Design review of a minibinder against ATP synthase subunit delta

The binder covered a helical face of ATP synthase subunit delta from candidate phyla bacteria, where alanine, leucine and aromatic side chains lay among arginines, lysines and glutamates. All structures and binding outcomes here were predicted from modelled interfaces, and none was measured.

Target sequence: MRAQEGTARRYAKALHSAAVEAGIGEAAGRELEALGQLLEANSEARAVLERPWIKPLERRAVAEDLAGRAGAGPLVRKFAGLLAERRRIDHLPAMVTAYRDLVDAELGRVRAQVRTSISLTDGEKSQLANRLQAAVGKQVILEETTDPHLLGGFVAQVGSLILDGSLDGQLARLRERLVRG

Starting binder, 70 residues: QSKIEKAKEYFKSLGLNAALKLLEDYDDDDEDDDELKDFLLMIFELGYDYLYGDDEDLEEAKDDMESFIQ

Folding the sequences together gives this model.
């Protein structure tokens, strides 16, 4: 069992519960993500939080300050401090993802992973999002990634639903029909 | 009496309703005792801080909670 994924989900759920009661559920998610980005961009800040000789309360204070610099309010600042005190900051990227999923679920939306050979136009994105929304019955947010290994087109995935508009997929289907005769 | 049930009782006595609500949905299939304790302290502190702010009595309250749920 992957205890770290379960831990991240539990901690994200705890923050989300407190944030929703405070009326800042979506804002807290943006604040948590901003902190994650600050730490990813700032290896020296991460190193301070990971040093074994830094005392727990000192780690907490540093993390609260970093969260404040990322624009976090009191709740997310406190959460960051608690994570740092208990050496859980390395789980923050997973917590950001888990928190975002909770907010998306609450708002009736899902994210679609779209791999493309080249960026989609705004029109293509709208058409793809509409098709996916019709299929899943929820608002769809596209997360586009360029994949240099695609011959062309795109592959979109929401959960188990795959919409394969790639040249690679078309060639594979044609090859299968020729083999079957 | 499980630590989760003791924690619920303690949170209820303090009026930490958000923390209590979270524990009612807690999945206890993964019962590493150290992870459970860390999680309980975290949700206690979040709920306590929400109700009382950064209170100097927090460390005493954490020790009291840990003793109660042993």
């Amino acid at each position: 069992m992957r205890a770290q994924e379960g831990t991240a989900r539990r901690y994200a759920k705890a923050l989300h519960s407190a944030a929703v009661e405070a009326g800042i559920g979506e804002a807290a998610g943006r604040e948590l993500e901003a902190l994650g980005q600050l730490l990813e961009a700032n290896s020296e800040a991460r190193a301070v939080l990971e040093r074994p000789w830094i005392k727990p309360l000192e780690r907490r204070a540093v993390a609260e300050d970093l969260a404040g610099r990322a624009g976090a309010g009191p709740l997310v600042r406190k959460f960051a401090g608690l994570l740092a005190e208990r050496r859980r900051i390395d789980h923050l990227p997973a917590m950001v993802t888990a928190y975002r999923d909770l907010v998306d679920a609450e708002l009736g939306r899902v994210r679609a992973q779209v791999r493309t050979s080249i960026s989609l136009t705004d029109g293509e994105k709208s058409q793809l999002a509409n098709r996916l929304q019709a299929a899943v019955g929820k608002q769809v947010i596209l997360e586009e990634t360029t994949d240099p290994h695609l011959l062309g087109g795109f592959v979109a995935q929401v959960g188990s639903l795959i919409l394969d508009g790639s040249l690679d997929g078309q060639l594979a289907r044609l090859r299968e029909r020729l083999v079957r005769g | 009496q499980s630590k989760i049930e003791k924690a619920k009782e303690y949170f209820k006595s303090l009026g930490l309703n958000a923390a209590l609500k979270l524990l009612e949905d807690y999945d206890d299939d993964d019962e590493d005792d150290d992870e459970l304790k860390d999680f309980l302290l975290m949700i206690f502190e979040l709920g306590y801080d929400y109700l009382y702010g950064d209170d100097e009595d927090l460390e005493e309250a954490k020790d009291d909670m840990e003793s109660f749920i042993q």

The first candidate carried L46S in binder helix 3, where leucine had rested against target Ala14, Phe79 and Leu82. It was predicted to bind worse than the starting design, which remained the parent, the best design so far. No reliable pose emerged, but a small polar serine probably could not cover this nonpolar patch.

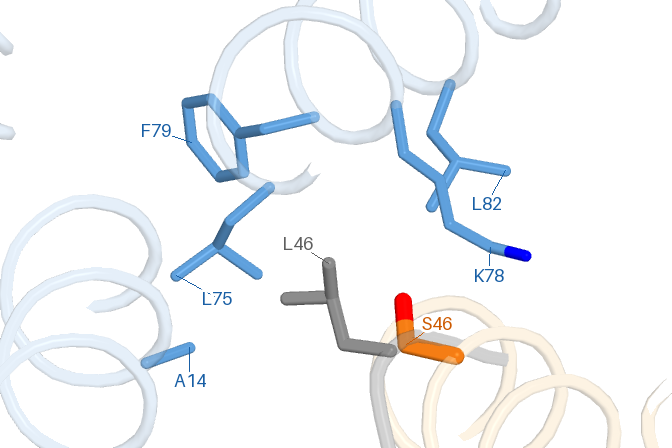
L46S beside target Ala14, Leu75, Lys78, Phe79 and Leu82, with the old side chain gray, the new one orange and target residues blue. The close-ups each come from a single predicted structure, whose polar contacts are dashed; some don't hold up in repeat predictions, and the text doesn't count them.

L58Y replaced a helix 4 leucine that only grazed target Lys78. Predicted binding was about the same, and the parent was kept. The candidate could not be placed with confidence, leaving the tyrosine's contacts unknown.

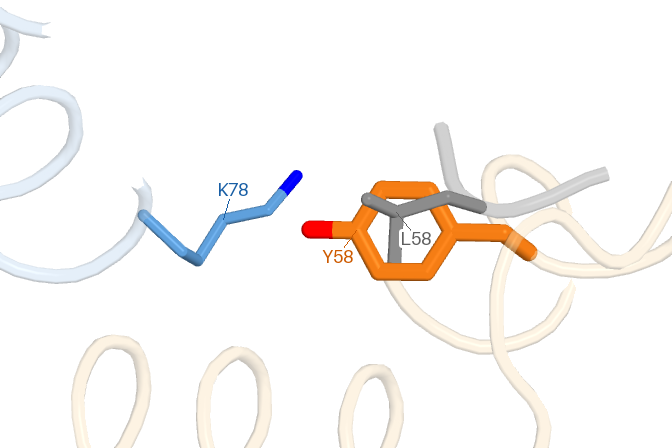
L58Y near target Lys78.

A18V and G47I came together. Binder Ala18, in helix 2, had brushed target Ser17 and Glu21, while Gly47, in helix 3, had no consistent partner. The modelled interface improved, and this became the parent. Val18 packed against both target residues and Ile47 lightly touched target Ala18, although salt bridges from binder Asp38 to target Arg86 and binder Glu45 to target Lys78 disappeared. Added nonpolar contact or a steadier helix without glycine could explain the gain.

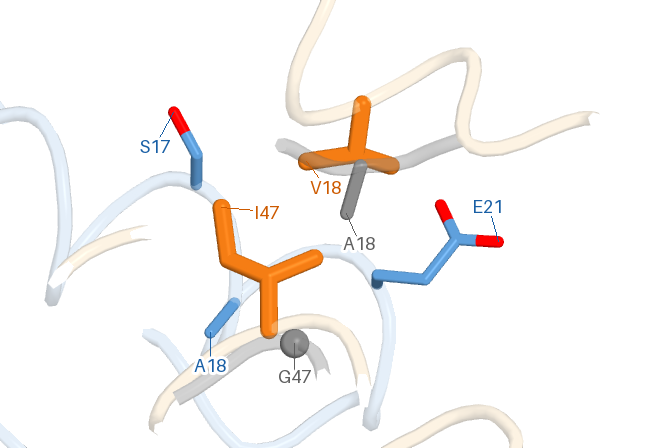
A18V and G47I with target Ser17, Ala18 and Glu21.

The next candidate combined D25E and M42F. Binder Asp25, in helix 2, had formed a salt bridge with target Lys13, and Met42, in helix 3, had lain against target Tyr11, Ala14 and Leu82. The pair was expected to enhance affinity and was carried forward. Glu25 kept the bridge, Phe42 contacted target Tyr11, Phe79, Leu82, Leu83 and Arg86, and binder Asp38 regained its bridge, though binder Glu45 approached the like-charged target Glu85. The aromatic ring plausibly filled this hydrophobic site more completely, but its effect was not isolated.

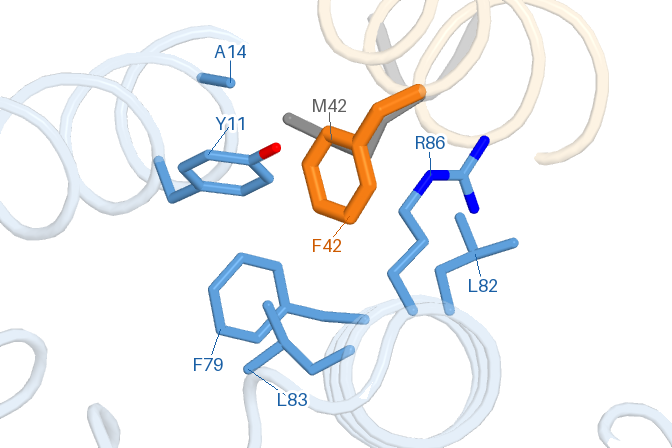
M42F among target Tyr11, Ala14, Phe79, Leu82, Leu83 and Arg86.

L22V and D49T changed a helix 2 leucine lying on target Lys13 and Ala14, and a helix 3 aspartate salt-bridged to target Lys78. This candidate was superior by the score and became the parent. Val22 met target Ala14 and Ser17, while Thr49 touched Lys78 without the charge pairing. Binder Glu25 traded its bridge for a hydrogen bond to target Ser17, binder Val18 moved from target Ser17 to Ala18, and binder Asp28 paired with target Arg10. The smaller valine may have let helix 2 settle differently, though either replacement could have been responsible.

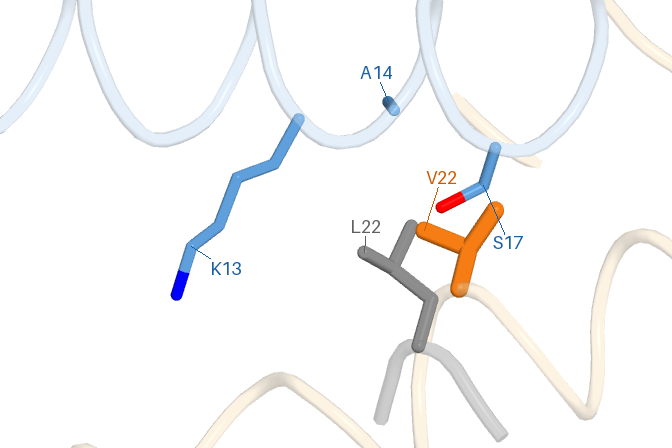
L22V with target Lys13, Ala14 and Ser17.

In helix 3, D38A replaced an aspartate bridging to target Arg86 and Arg88, and L41E a leucine that skimmed Arg86. The pair was expected to reduce affinity and was dropped. Ala38 made only faint contact with those arginines and target Tyr11, and Glu41 formed no substitute bridge. Binder Lys62 also came near target Arg86, and polar contacts from binder Glu25, Asp28 and Asp54 vanished. Poorer charge matching was a likely cause.

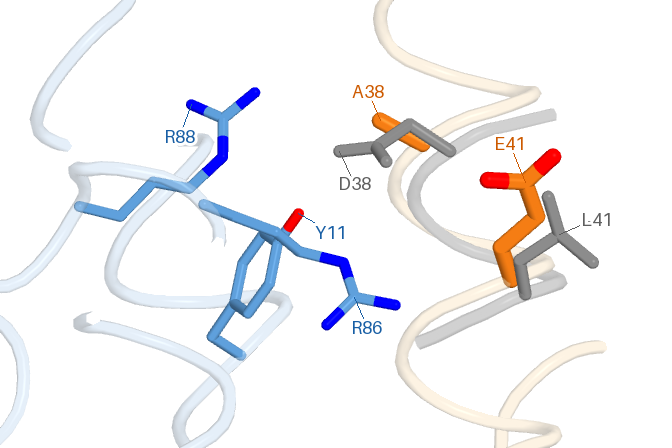
D38A and L41E near target Tyr11, Arg86 and Arg88.

K21R was paired with L41V. Binder Lys21, in helix 2, had a salt bridge to target Glu21, and Leu41 had its glancing contact with target Arg86. The candidate was predicted to bind far worse, so the parent stood. There was no dependable pose, and the old contacts did not explain so large a loss from conservative replacements.

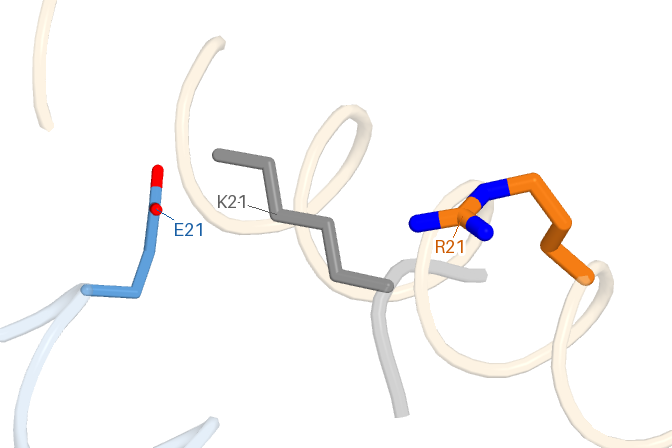
K21R near target Glu21, with the candidate laid onto the parent's pose.

E25L and L46A replaced the glutamate hydrogen-bonded to target Ser17 and the leucine now seated against target Leu75, Lys78, Phe79 and Leu82. The result was far inferior by the score and was discarded. Its binding geometry was uncertain. Leucine could not supply the side-chain hydrogen bond and alanine offered much less hydrophobic surface, so both may have contributed.

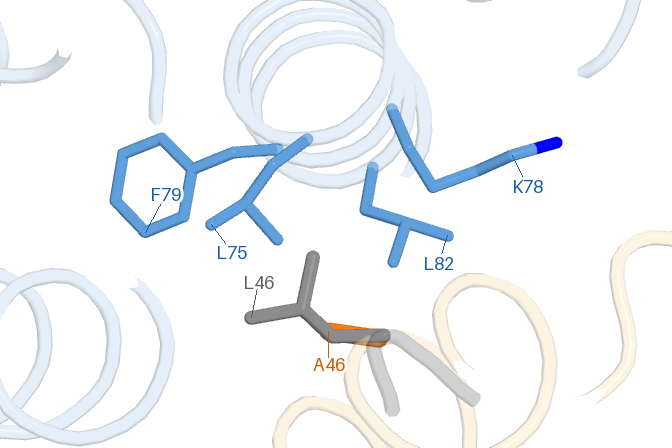
L46A with target Leu75, Lys78, Phe79 and Leu82.

E25R and L46E put different side chains at the same two binder positions, facing target Ser17 and the patch around target Phe79. They were expected to reduce affinity greatly, and neither was kept. Again no trustworthy pose was found. Burying a carboxylate among nonpolar residues would probably be costly, although the charge reversal at position 25 could also have mattered.

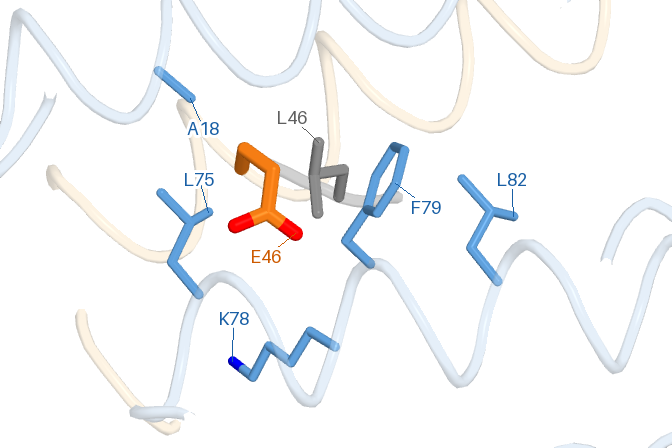
L46E with target Ala18, Leu75, Lys78, Phe79 and Leu82.

E45Y and Y50M both fell in helix 3. Binder Glu45 had bridged to target Arg60 and leaned on Leu82 near Glu85, while binder Tyr50 had covered target Ala22 and Leu75. The modelled interface deteriorated sharply, leaving the parent in place. Tyr45 retained only the Leu82 contact, Met50 lay against target Ala18 instead, and binder Glu25 and Asp28 lost their polar contacts. Giving up the bridge and the ring's coverage apparently outweighed any relief from repulsion by Glu85.

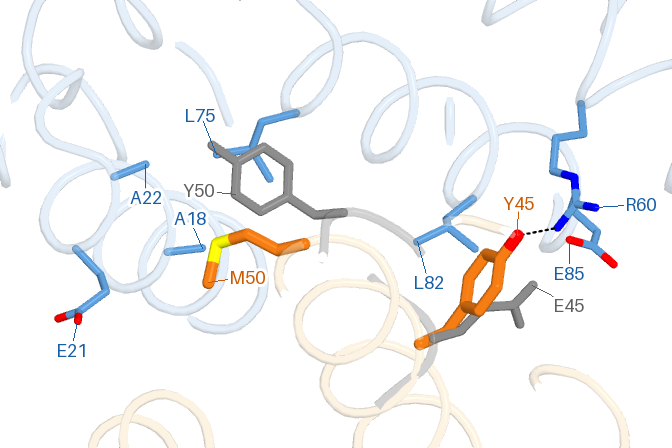
E45Y and Y50M with target Ala18, Ala22, Arg60, Leu75, Leu82 and Glu85.

L46I, made alone, substituted an isomer for the leucine on target Leu75, Lys78, Phe79 and Leu82. It was predicted to bind worse and was set aside. Isoleucine touched the same residues, though binder Asp28 lost its bridge to target Arg10. Together with the earlier replacements here, this suggested that the site favored leucine's shape as well as its hydrophobicity, since isoleucine branches closer to the backbone.

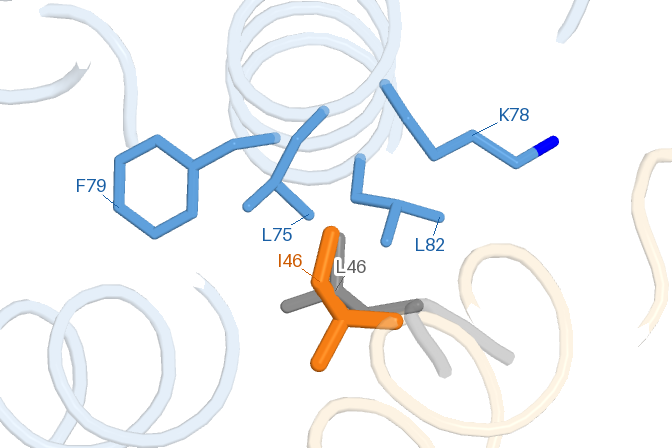
L46I against target Leu75, Lys78, Phe79 and Leu82.

D54E lengthened a binder loop aspartate that paired with target Arg60 and Lys78. The candidate was about level with the parent by the score and was not adopted. Glu54 kept both bridges, suggesting that either acid could serve. It also lay near target Glu64, and binder Asp28 again lost its bridge, so that loss alone seemed a weak explanation for other declines.

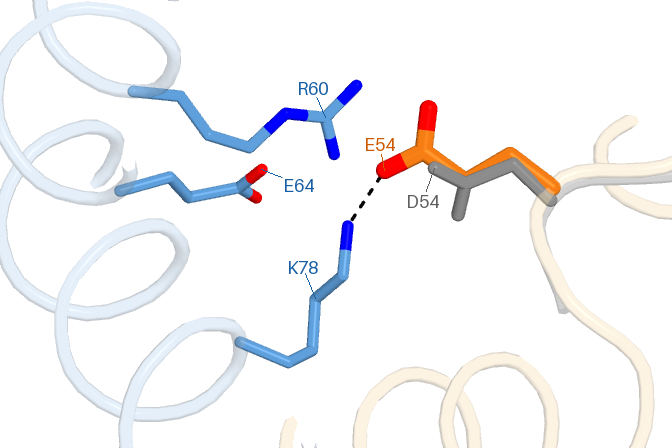
D54E with target Arg60, Glu64 and Lys78.

F42W and E45L altered the phenylalanine nestled among target Tyr11, Phe79, Leu82, Leu83 and Arg86, and the glutamate paired with target Arg60. The candidate was predicted to bind far worse and went no further. Trp42 had the same neighbors, while Leu45 touched target Leu82 without a bridge, and the polar contacts of binder Glu25 and Asp28 disappeared. Crowding by the larger ring, the missing charge or both could have been responsible.

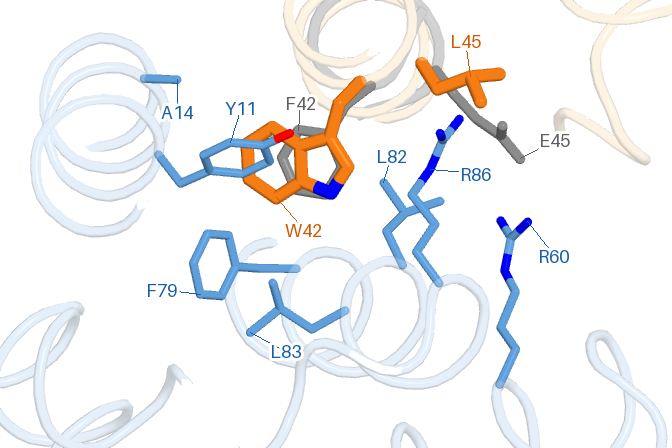
F42W and E45L with target Tyr11, Arg60, Phe79, Leu82, Leu83 and Arg86.

E31I replaced a binder loop glutamate that had no persistent contact with the target. The modelled interface improved, making this the parent. Ile31 packed against target Arg10, and new salt bridges joined binder Glu35 to that arginine and binder Asp27 to target Lys13. Isoleucine may have covered the arginine's nonpolar stem and helped position the surrounding acids.

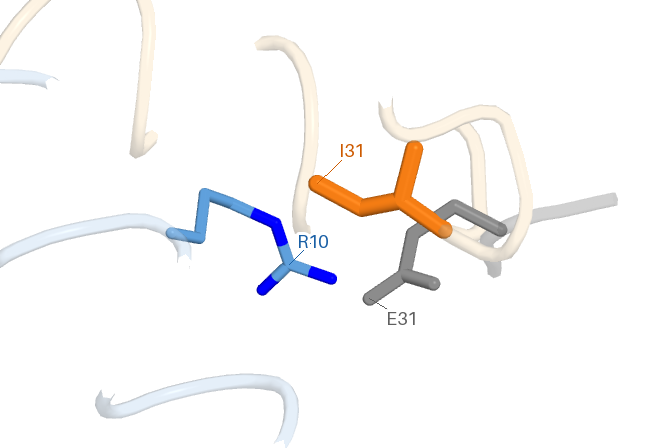
E31I beside target Arg10.

K21F and I47L changed the lysine now resting on target Glu21 and the isoleucine just reaching target Ala18. The candidate was far inferior by the score, and the parent was retained. Phe21 found no stable partner, while Leu47 still only grazed Ala18. Binder Val22 lost contact with target Ser17 and Ala18, and binder Glu25 exchanged its backbone hydrogen bond to target Lys13 for a salt bridge. This suggested that helix 2 had shifted, though either replacement might have moved it.

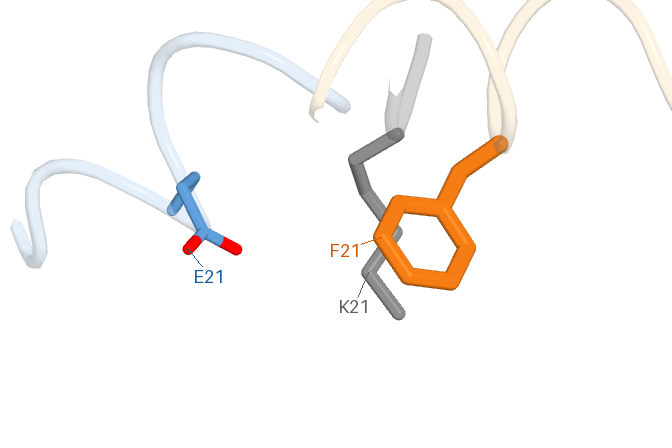
K21F beside target Glu21.

The best design overall was the E31I candidate, which also carried A18V, L22V, D25E, M42F, G47I and D49T. It was predicted to bind far better than the start, with a confidently modelled interface.

Final binder: QSKIEKAKEYFKSLGLNVALKVLEEYDDDDIDDDELKDFLLFIFELIYTYLYGDDEDLEEAKDDMESFIQ

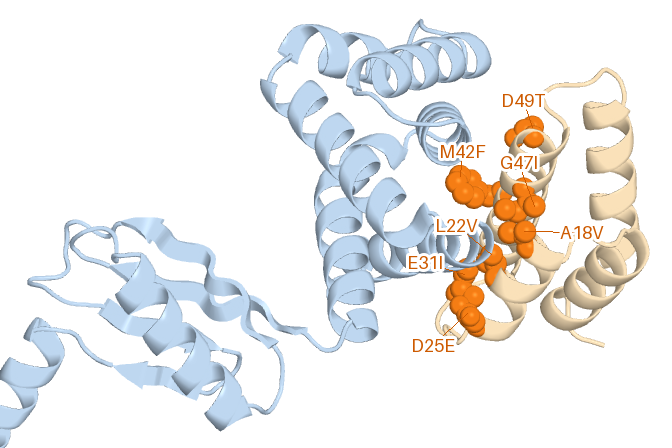
The final complex, with the target pale blue, the binder pale orange and side chains that differ from the start as orange spheres.

The predictions favored a hydrophobic center on binder helix 3, with Phe42 against target Tyr11, Phe79, Leu82 and Leu83, and Leu46 against target Leu75, Lys78, Phe79 and Leu82, flanked by the binder's aromatic Phe39 and Tyr50. On helix 2, compact Val18 and Val22 suited the surface around target Ala14 and Ala18, with binder Lys21 facing target Glu21 and binder Glu25 facing target Ser17. In the loop, they favored nonpolar Ile31 on target Arg10, the only gain traced to a single replacement. Around the edge, binder acids matched target bases: Asp27 with Lys13, Asp28 and Glu35 with Arg10, Asp38 with Arg86, Glu45 with Arg60, and Asp54 with Arg60 and Lys78.

The predictions argued against a small, polar or differently branched residue at binder position 46. On the less certain evidence of paired replacements, they also disfavored removing the acids at 38 and 45, enlarging Phe42 to tryptophan, and replacing Lys21 or Tyr50.